Client: A tryptophan sits among the helices of this site on protein FliT, in a nonpolar patch bordered by charged residues. What would a minibinder need there?

The target sequence is MATLEKQLYDANRAREVLENEVFIQVWADVEQELTKAWQESPARDVEGREKIFLTLQMLRKLHKAIQSTLDSGKLAEKELQHKKTLADRARGIWPQ

The starting binder is DEEDLEGLSPEERLEVLLEKLFEYWEIYEDFQEIAEEVFEEELREAEEGGNKKAAEEFLEIYEELRELFFRALVNRMRGEVEKFLEEN

Predicted starting complex, target first:
Amino acid sequence: MATLEKQLYDANRAREVLENEVFIQVWADVEQELTKAWQESPARDVEGREKIFLTLQMLRKLHKAIQSTLDSGKLAEKELQHKKTLADRARGIWPQ
Amino acid sequence: DEEDLEGLSPEERLEVLLEKLFEYWEIYEDFQEIAEEVFEEELREAEEGGNKKAAEEFLEIYEELRELFFRALVNRMRGEVEKFLEEN
């Protein structure tokens, strides 16, 4: 129960960030800057292009981690509701 | 949004700008809190698995990305102020 509620809390925070227009724009700005740097880098600069690619890869890892936190909360919400439904049935005394 | 500025006094337009800048700062703080929790969880899992090298790598990347986000945010705040000054 406490673990499920923590997951819901974390997911709610993750949702607020992922859906915020300012965050979406800032994220796009960072990704665009890295993509532009890669596109404008000389093809012979293999080391520089690799560094840009690795940074983009890590940006995606972070986004995936935040999304995973949100997804975990969706699963936790379903589990909590299921437990609440079973408790209501078993007791028959749930007020509302 | 620029559509919300229609019909506003210069003082009211300044208040809208300030509210937008506060929102930018709030999202940065929320991002930091969530990202720290995400990386703390990964650090904990890596330490429990004995994978100290992976934990250190994620921490370095987190610090670099945090700085990139901060600079991108500040650039947008600066851009909003510059637009306000050009229009007023």

Consultant: The binder starts with two helices lying against that patch, its Phe31 touching the target's Trp27. All structures here are computed, and each change in binding reflects how a prediction model rates the variant's interface, with nothing measured. Each trial edits the incumbent, the best binder so far.

Client: Take L65F with A72E, in the second helix. Leu65 rests against target Met58, Leu59 and Leu62, while Ala72 grazes target Val26, Asp29 and Val30.

Consultant: Predicted affinity is lower, and the binder has no reliable placement. The ring may crowd its neighbours, or the glutamate may repel target Asp29, but the effects cannot be separated.

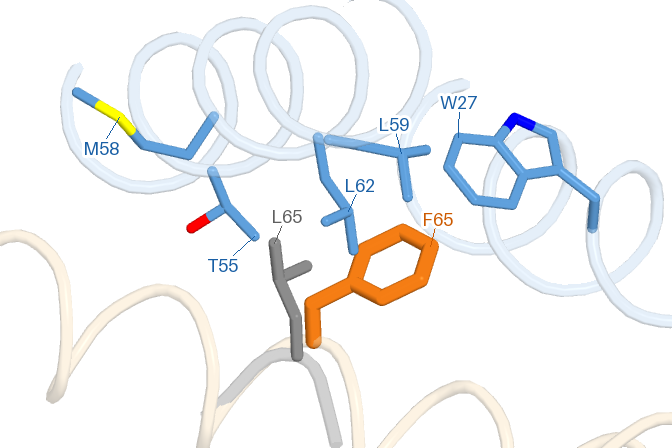
L65F laid onto the earlier pose near target Met58, Leu59 and Leu62, with the old side chain gray, the new one orange and target residues blue. The close-ups each come from a single predicted structure, whose polar contacts are dashed; the text goes by what most predictions agree on, which may be fewer bonds.

Client: What about R76E? Further along that helix, Arg76 hydrogen-bonds to target Gln25 and forms a salt bridge with target Asp29.

Consultant: The edit is predicted to be harmful, leaving the pose uncertain. Reversing the charge probably turns attraction to Asp29 into repulsion.

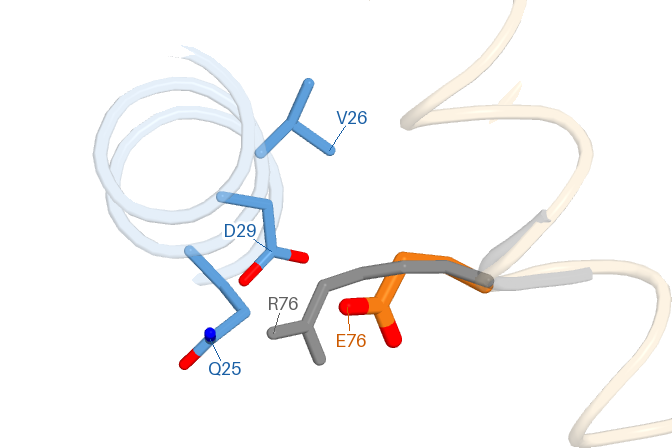
R76E beside target Gln25, Val26 and Asp29.

Client: And R76H, replacing the same arginine?

Consultant: Predicted affinity is about the same, so the incumbent stays. Histidine lies against target Gln25 and Val26 and hydrogen-bonds to Asp29. Apparently a hydrogen bond can stand in for the salt bridge.

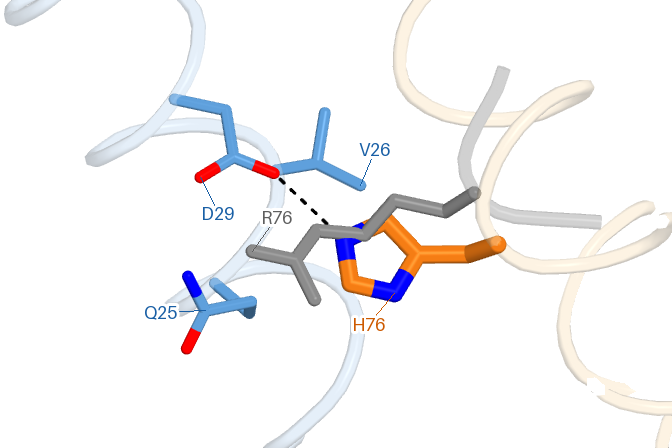
R76H beside target Gln25, Val26 and Asp29.

Client: In the first helix, Ile34 touches target Ile66, and Ala35 touches target Leu62. How do I34Y and A35D fare together?

Consultant: They lower predicted affinity, and no dependable pose emerges. Burying an aspartate against leucine is likely costly, though the bulky tyrosine could also be responsible.

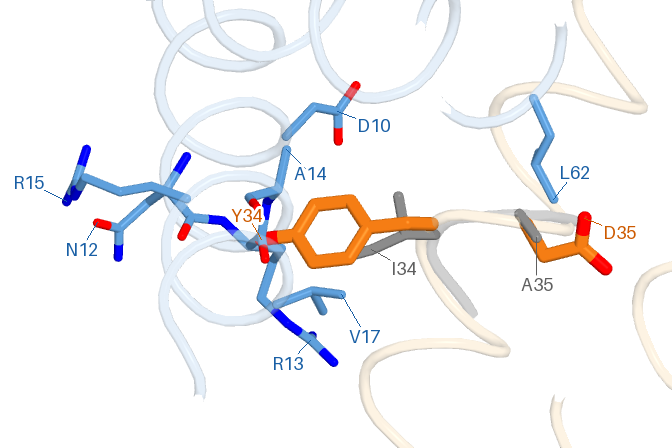
I34Y and A35D laid onto the earlier pose near target Arg13, Ala14, Val17 and Leu62.

Client: Next is I27N, also in the first helix. Ile27 contacts target Val17, Asn20 and Phe23.

Consultant: Predicted affinity is higher, and this becomes the incumbent. Asn27 still touches target Val17 and Asn20 and adds a hydrogen bond to the backbone of Glu16. Binder Phe31 gains target Val17 and Ile66, while binder Phe69 loses target Phe23. An amide may suit this partly polar edge, though the repacking could matter as much.

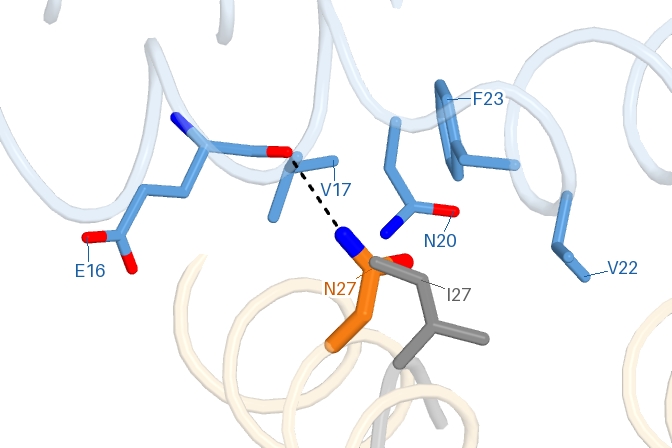
I27N among target Glu16, Val17, Asn20 and Phe23.

Client: What of F31K with R76T? Phe31, in the first helix, now touches target Val17, Phe23, Trp27, Leu62 and Ile66, and Arg76 holds target Gln25 and Asp29.

Consultant: The pair is predicted to be very harmful, with no trustworthy pose. Putting a charge into that nonpolar cluster is a plausible cause, but threonine also gives up the salt bridge, so neither edit can take the blame alone.

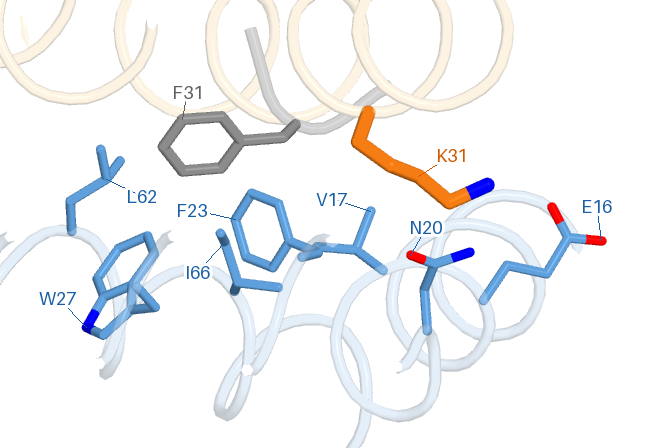
F31K among target Val17, Phe23, Trp27, Leu62 and Ile66.

Client: Phe39, in the first helix, leans on target Met58. What does F39E do?

Consultant: It lowers predicted affinity. The glutamate finds no lasting partner, and other contacts go too: binder Asn27 with target Glu16, binder Phe31 with target Trp27, and binder Glu60 with target Lys51. Covering the methionine may help seat the whole binder.

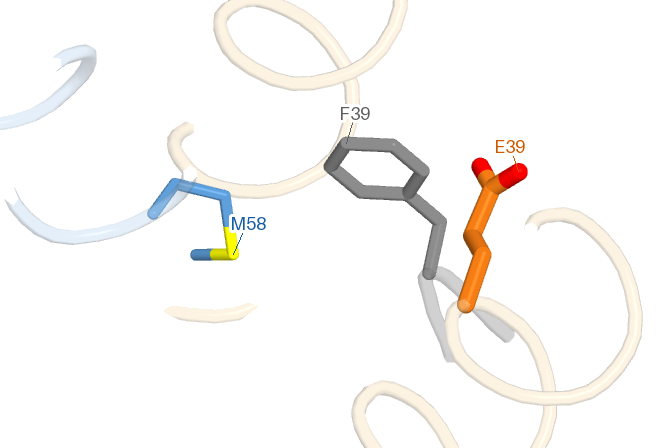
F39E beside target Met58.

Client: And A72I, where the second helix's alanine touches target Val26?

Consultant: That is predicted to be harmful. Isoleucine reaches target Val26, Asp29 and Val30, and binder Glu23 gains a hydrogen bond to target Asn20, but binder Phe31 loses target Val17. The added bulk may shift the helices, so more contact need not mean a better fit.

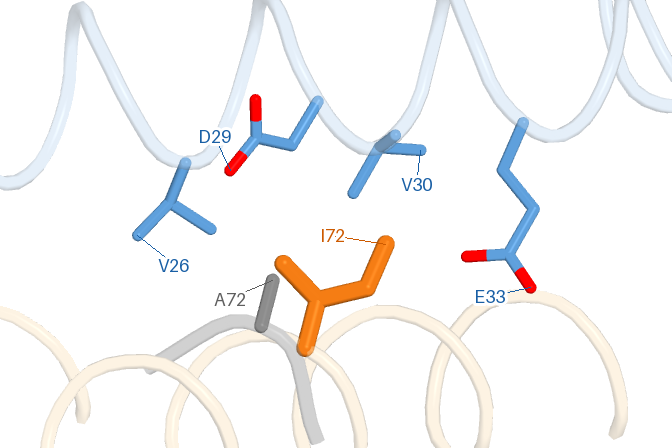
A72I near target Val26, Asp29, Val30 and Glu33.

Client: E60R changes the second-helix glutamate that pairs with target Lys51. What follows?

Consultant: Predicted affinity is much lower. Arginine makes no stable target contact, and binder Asn27 loses its backbone hydrogen bond. Placing a positive charge near the lysine may cost more than simply losing the salt bridge.

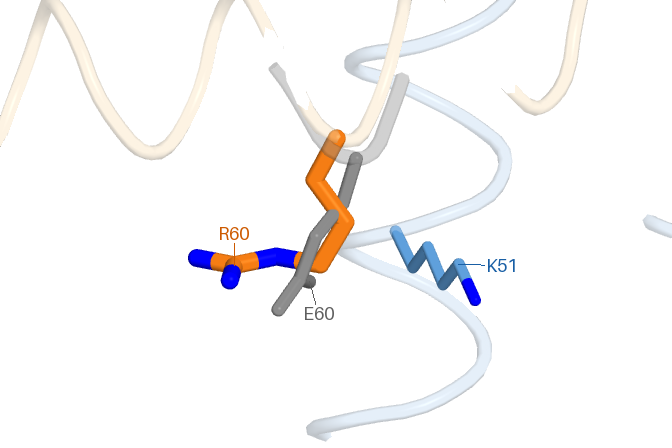
E60R beside target Lys51.

Client: How about E33A with A35P? In the first helix, Glu33 starts out paired with target Arg13, and Ala35 meets target Leu62.

Consultant: Together they are predicted to be very harmful, and the binder's position is unresolved. Proline lacks the backbone hydrogen a helix needs and may distort it, although the missing salt bridge could contribute.

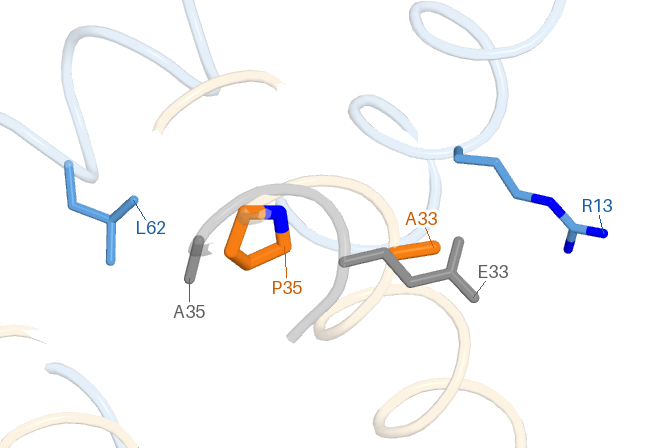
E33A and A35P with target Arg13 and Leu62.

Client: Then A72S with L73V, in the second helix. Ala72 touches target Val26, and Leu73 only brushes target Val22 and Val26.

Consultant: They are predicted to be harmless, but bring no gain and are not kept. Serine hydrogen-bonds to target Asp29, valine meets target Val26, and binder Ile34 gains target Arg13 and Val17. Binder Asn27 loses its backbone bond and binder Glu60 its salt bridge, so gains and losses may cancel.

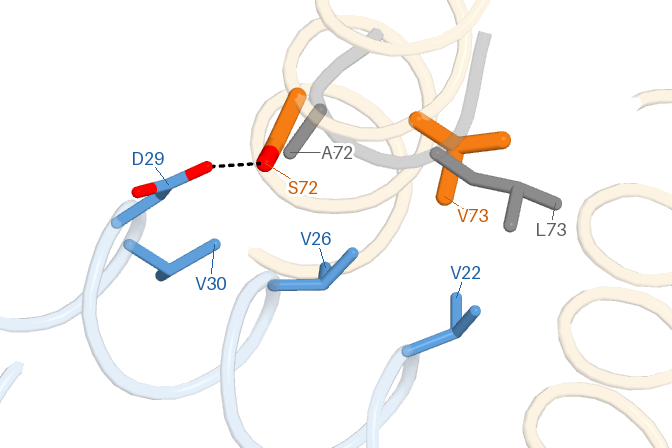
A72S and L73V near target Val22, Val26, Asp29 and Val30.

Client: What about A46L with E57R? Ala46, in the first helix, has no persistent target contact, and Glu57, in the second, skims target Leu54.

Consultant: Predicted affinity is higher, and both edits join the incumbent. Arg57 forms a salt bridge with target Glu50, while Leu46 still has no steady partner. Binder Glu23, Ile34 and Phe39 gain target Asn20, Arg13 and Leu62 respectively, and binder Phe31 loses target Val17, Trp27 and Ile66. The new charge pair is the likeliest explanation, but no variant isolates it.

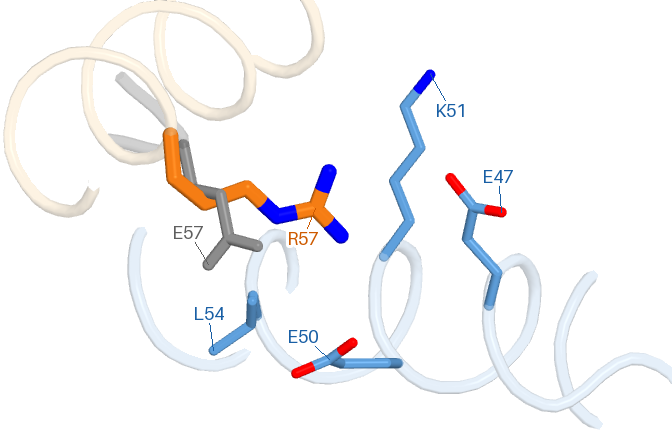
E57R near target Glu47, Glu50, Lys51 and Leu54.

Client: Ile61, in the second helix, nestles against target Leu54, Thr55 and Met58. How does I61Y do?

Consultant: It is predicted to be very harmful. Tyrosine touches target Lys51 and Leu54 but leaves Thr55 and Met58. Binder Phe31 regains target Ile66, while binder Glu23 loses its hydrogen bond. The ring seems too large for the space isoleucine fills.

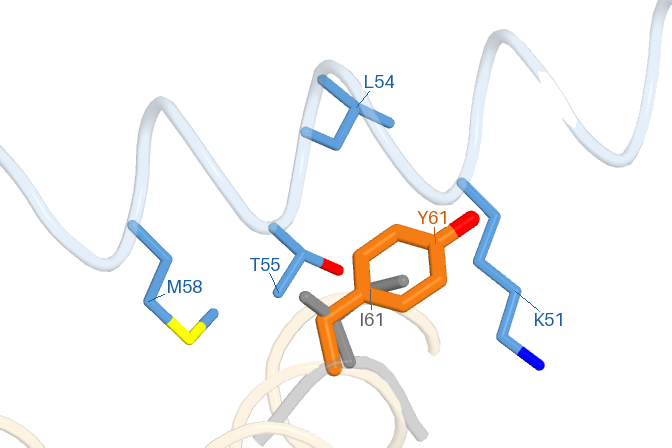
I61Y among target Lys51, Leu54, Thr55 and Met58.

Client: And E64A, one turn along? Glu64 lies against target Lys51 and forms a salt bridge with it.

Consultant: Predicted affinity is essentially unchanged, and the incumbent keeps its glutamate. Alanine hardly reaches the lysine, which suggests this salt bridge adds little, perhaps because water competes for both charges.

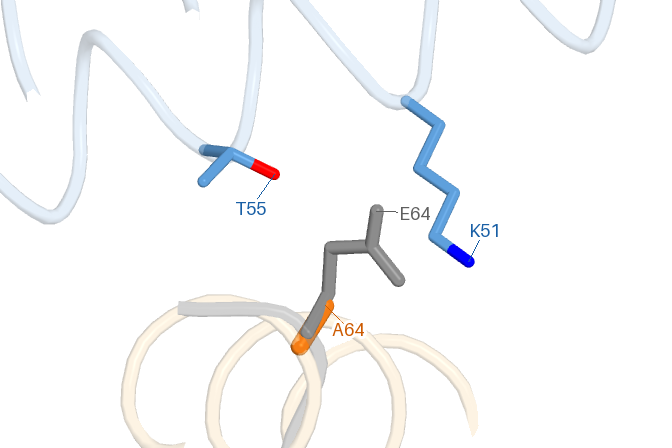
E64A beside target Lys51 and Thr55.

Client: In the same helix, Leu68 contacts target Val30 and Leu34. What does L68I bring?

Consultant: Much lower predicted affinity. Isoleucine keeps target Val30 but loses Leu34. It branches closer to the backbone than leucine, so it probably cannot fill the same space despite having the same atoms.

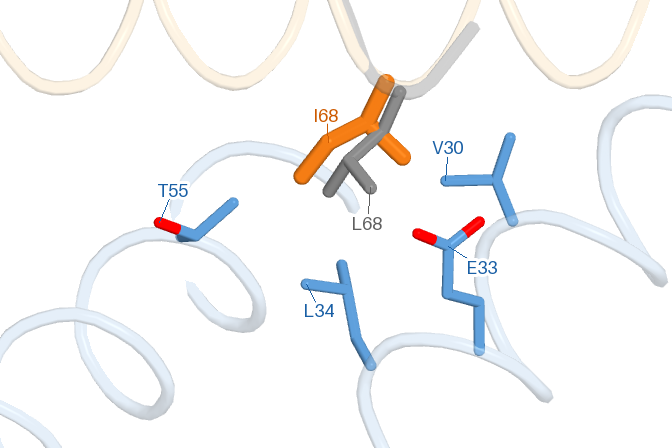
L68I near target Val30, Glu33 and Leu34.

Client: What about L65Y alone? Leu65 now touches target Thr55, Met58 and Leu59.

Consultant: This is predicted to be very harmful, and no convincing pose remains. Tyrosine probably overfills a spot shaped for leucine and may bury its hydroxyl. The earlier phenylalanine result fits crowding too, although it came with another edit.

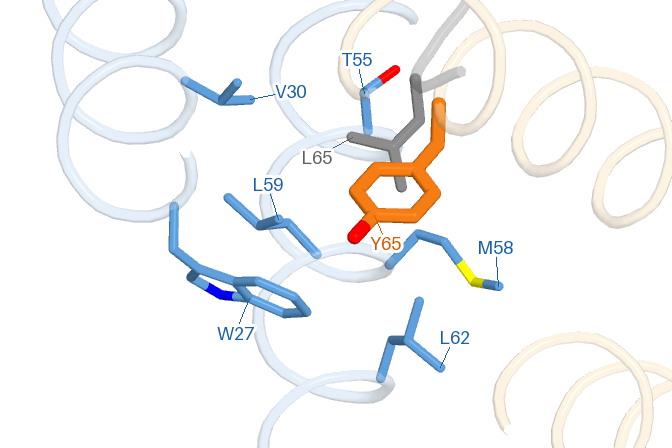
L65Y among target Trp27, Thr55, Met58 and Leu59.

Client: Back in the first helix, Ala35 still touches target Leu62. What happens with A35M?

Consultant: The edit is predicted to be helpful and is carried forward. Methionine contacts the same leucine. Binder Phe31 recovers target Val17 and Trp27, binder Leu73 gains target Val26, and binder Glu23 loses its bond to target Asn20. A flexible nonpolar chain may fill this space better, without the charge of aspartate or the helix strain of proline.

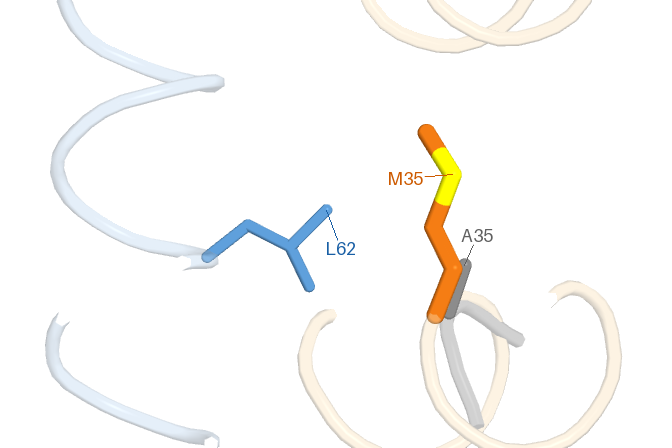
A35M beside target Leu62.

Client: Which design comes out best overall?

Consultant: The one carrying I27N, A35M, A46L and E57R, whose predicted affinity is much higher than the starting binder's and whose interface is modelled with confidence.

Its sequence is DEEDLEGLSPEERLEVLLEKLFEYWENYEDFQEIMEEVFEEELRELEEGGNKKAAERFLEIYEELRELFFRALVNRMRGEVEKFLEEN

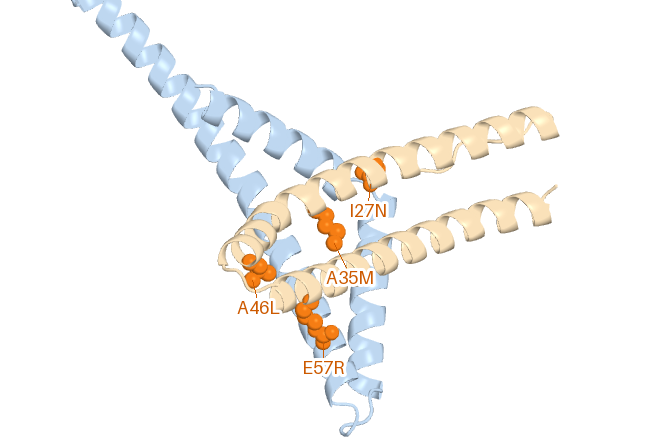
The final complex, with the target pale blue, the binder pale orange and side chains that differ from the start as orange spheres.

Client: So what does this target want from a binder?

Consultant: The predictions favor a closely fitted nonpolar core. On the first helix, that means Phe31 against target Phe23 and Trp27, methionine at 35 against target Leu62, and Phe39 over target Met58. On the second, it means aliphatic chains of particular shapes: Ile61 and Leu65 around target Thr55 and Met58, and Leu68 reaching target Leu34. The case for Phe31 rests on its contacts and a paired edit.

Around the rim, they favor complementary polar groups: asparagine at binder position 27 near target Asn20, arginine or histidine at 76 by target Asp29, and probably arginine at 57 facing target Glu50. Binder position 72 does best when small, while 64 tolerates alanine.

They disfavor aromatic rings at binder positions 61 and 65, isoleucine at 68 or 72, charges in the core, probably proline within a helix, and like charges facing target Asp29 or Lys51.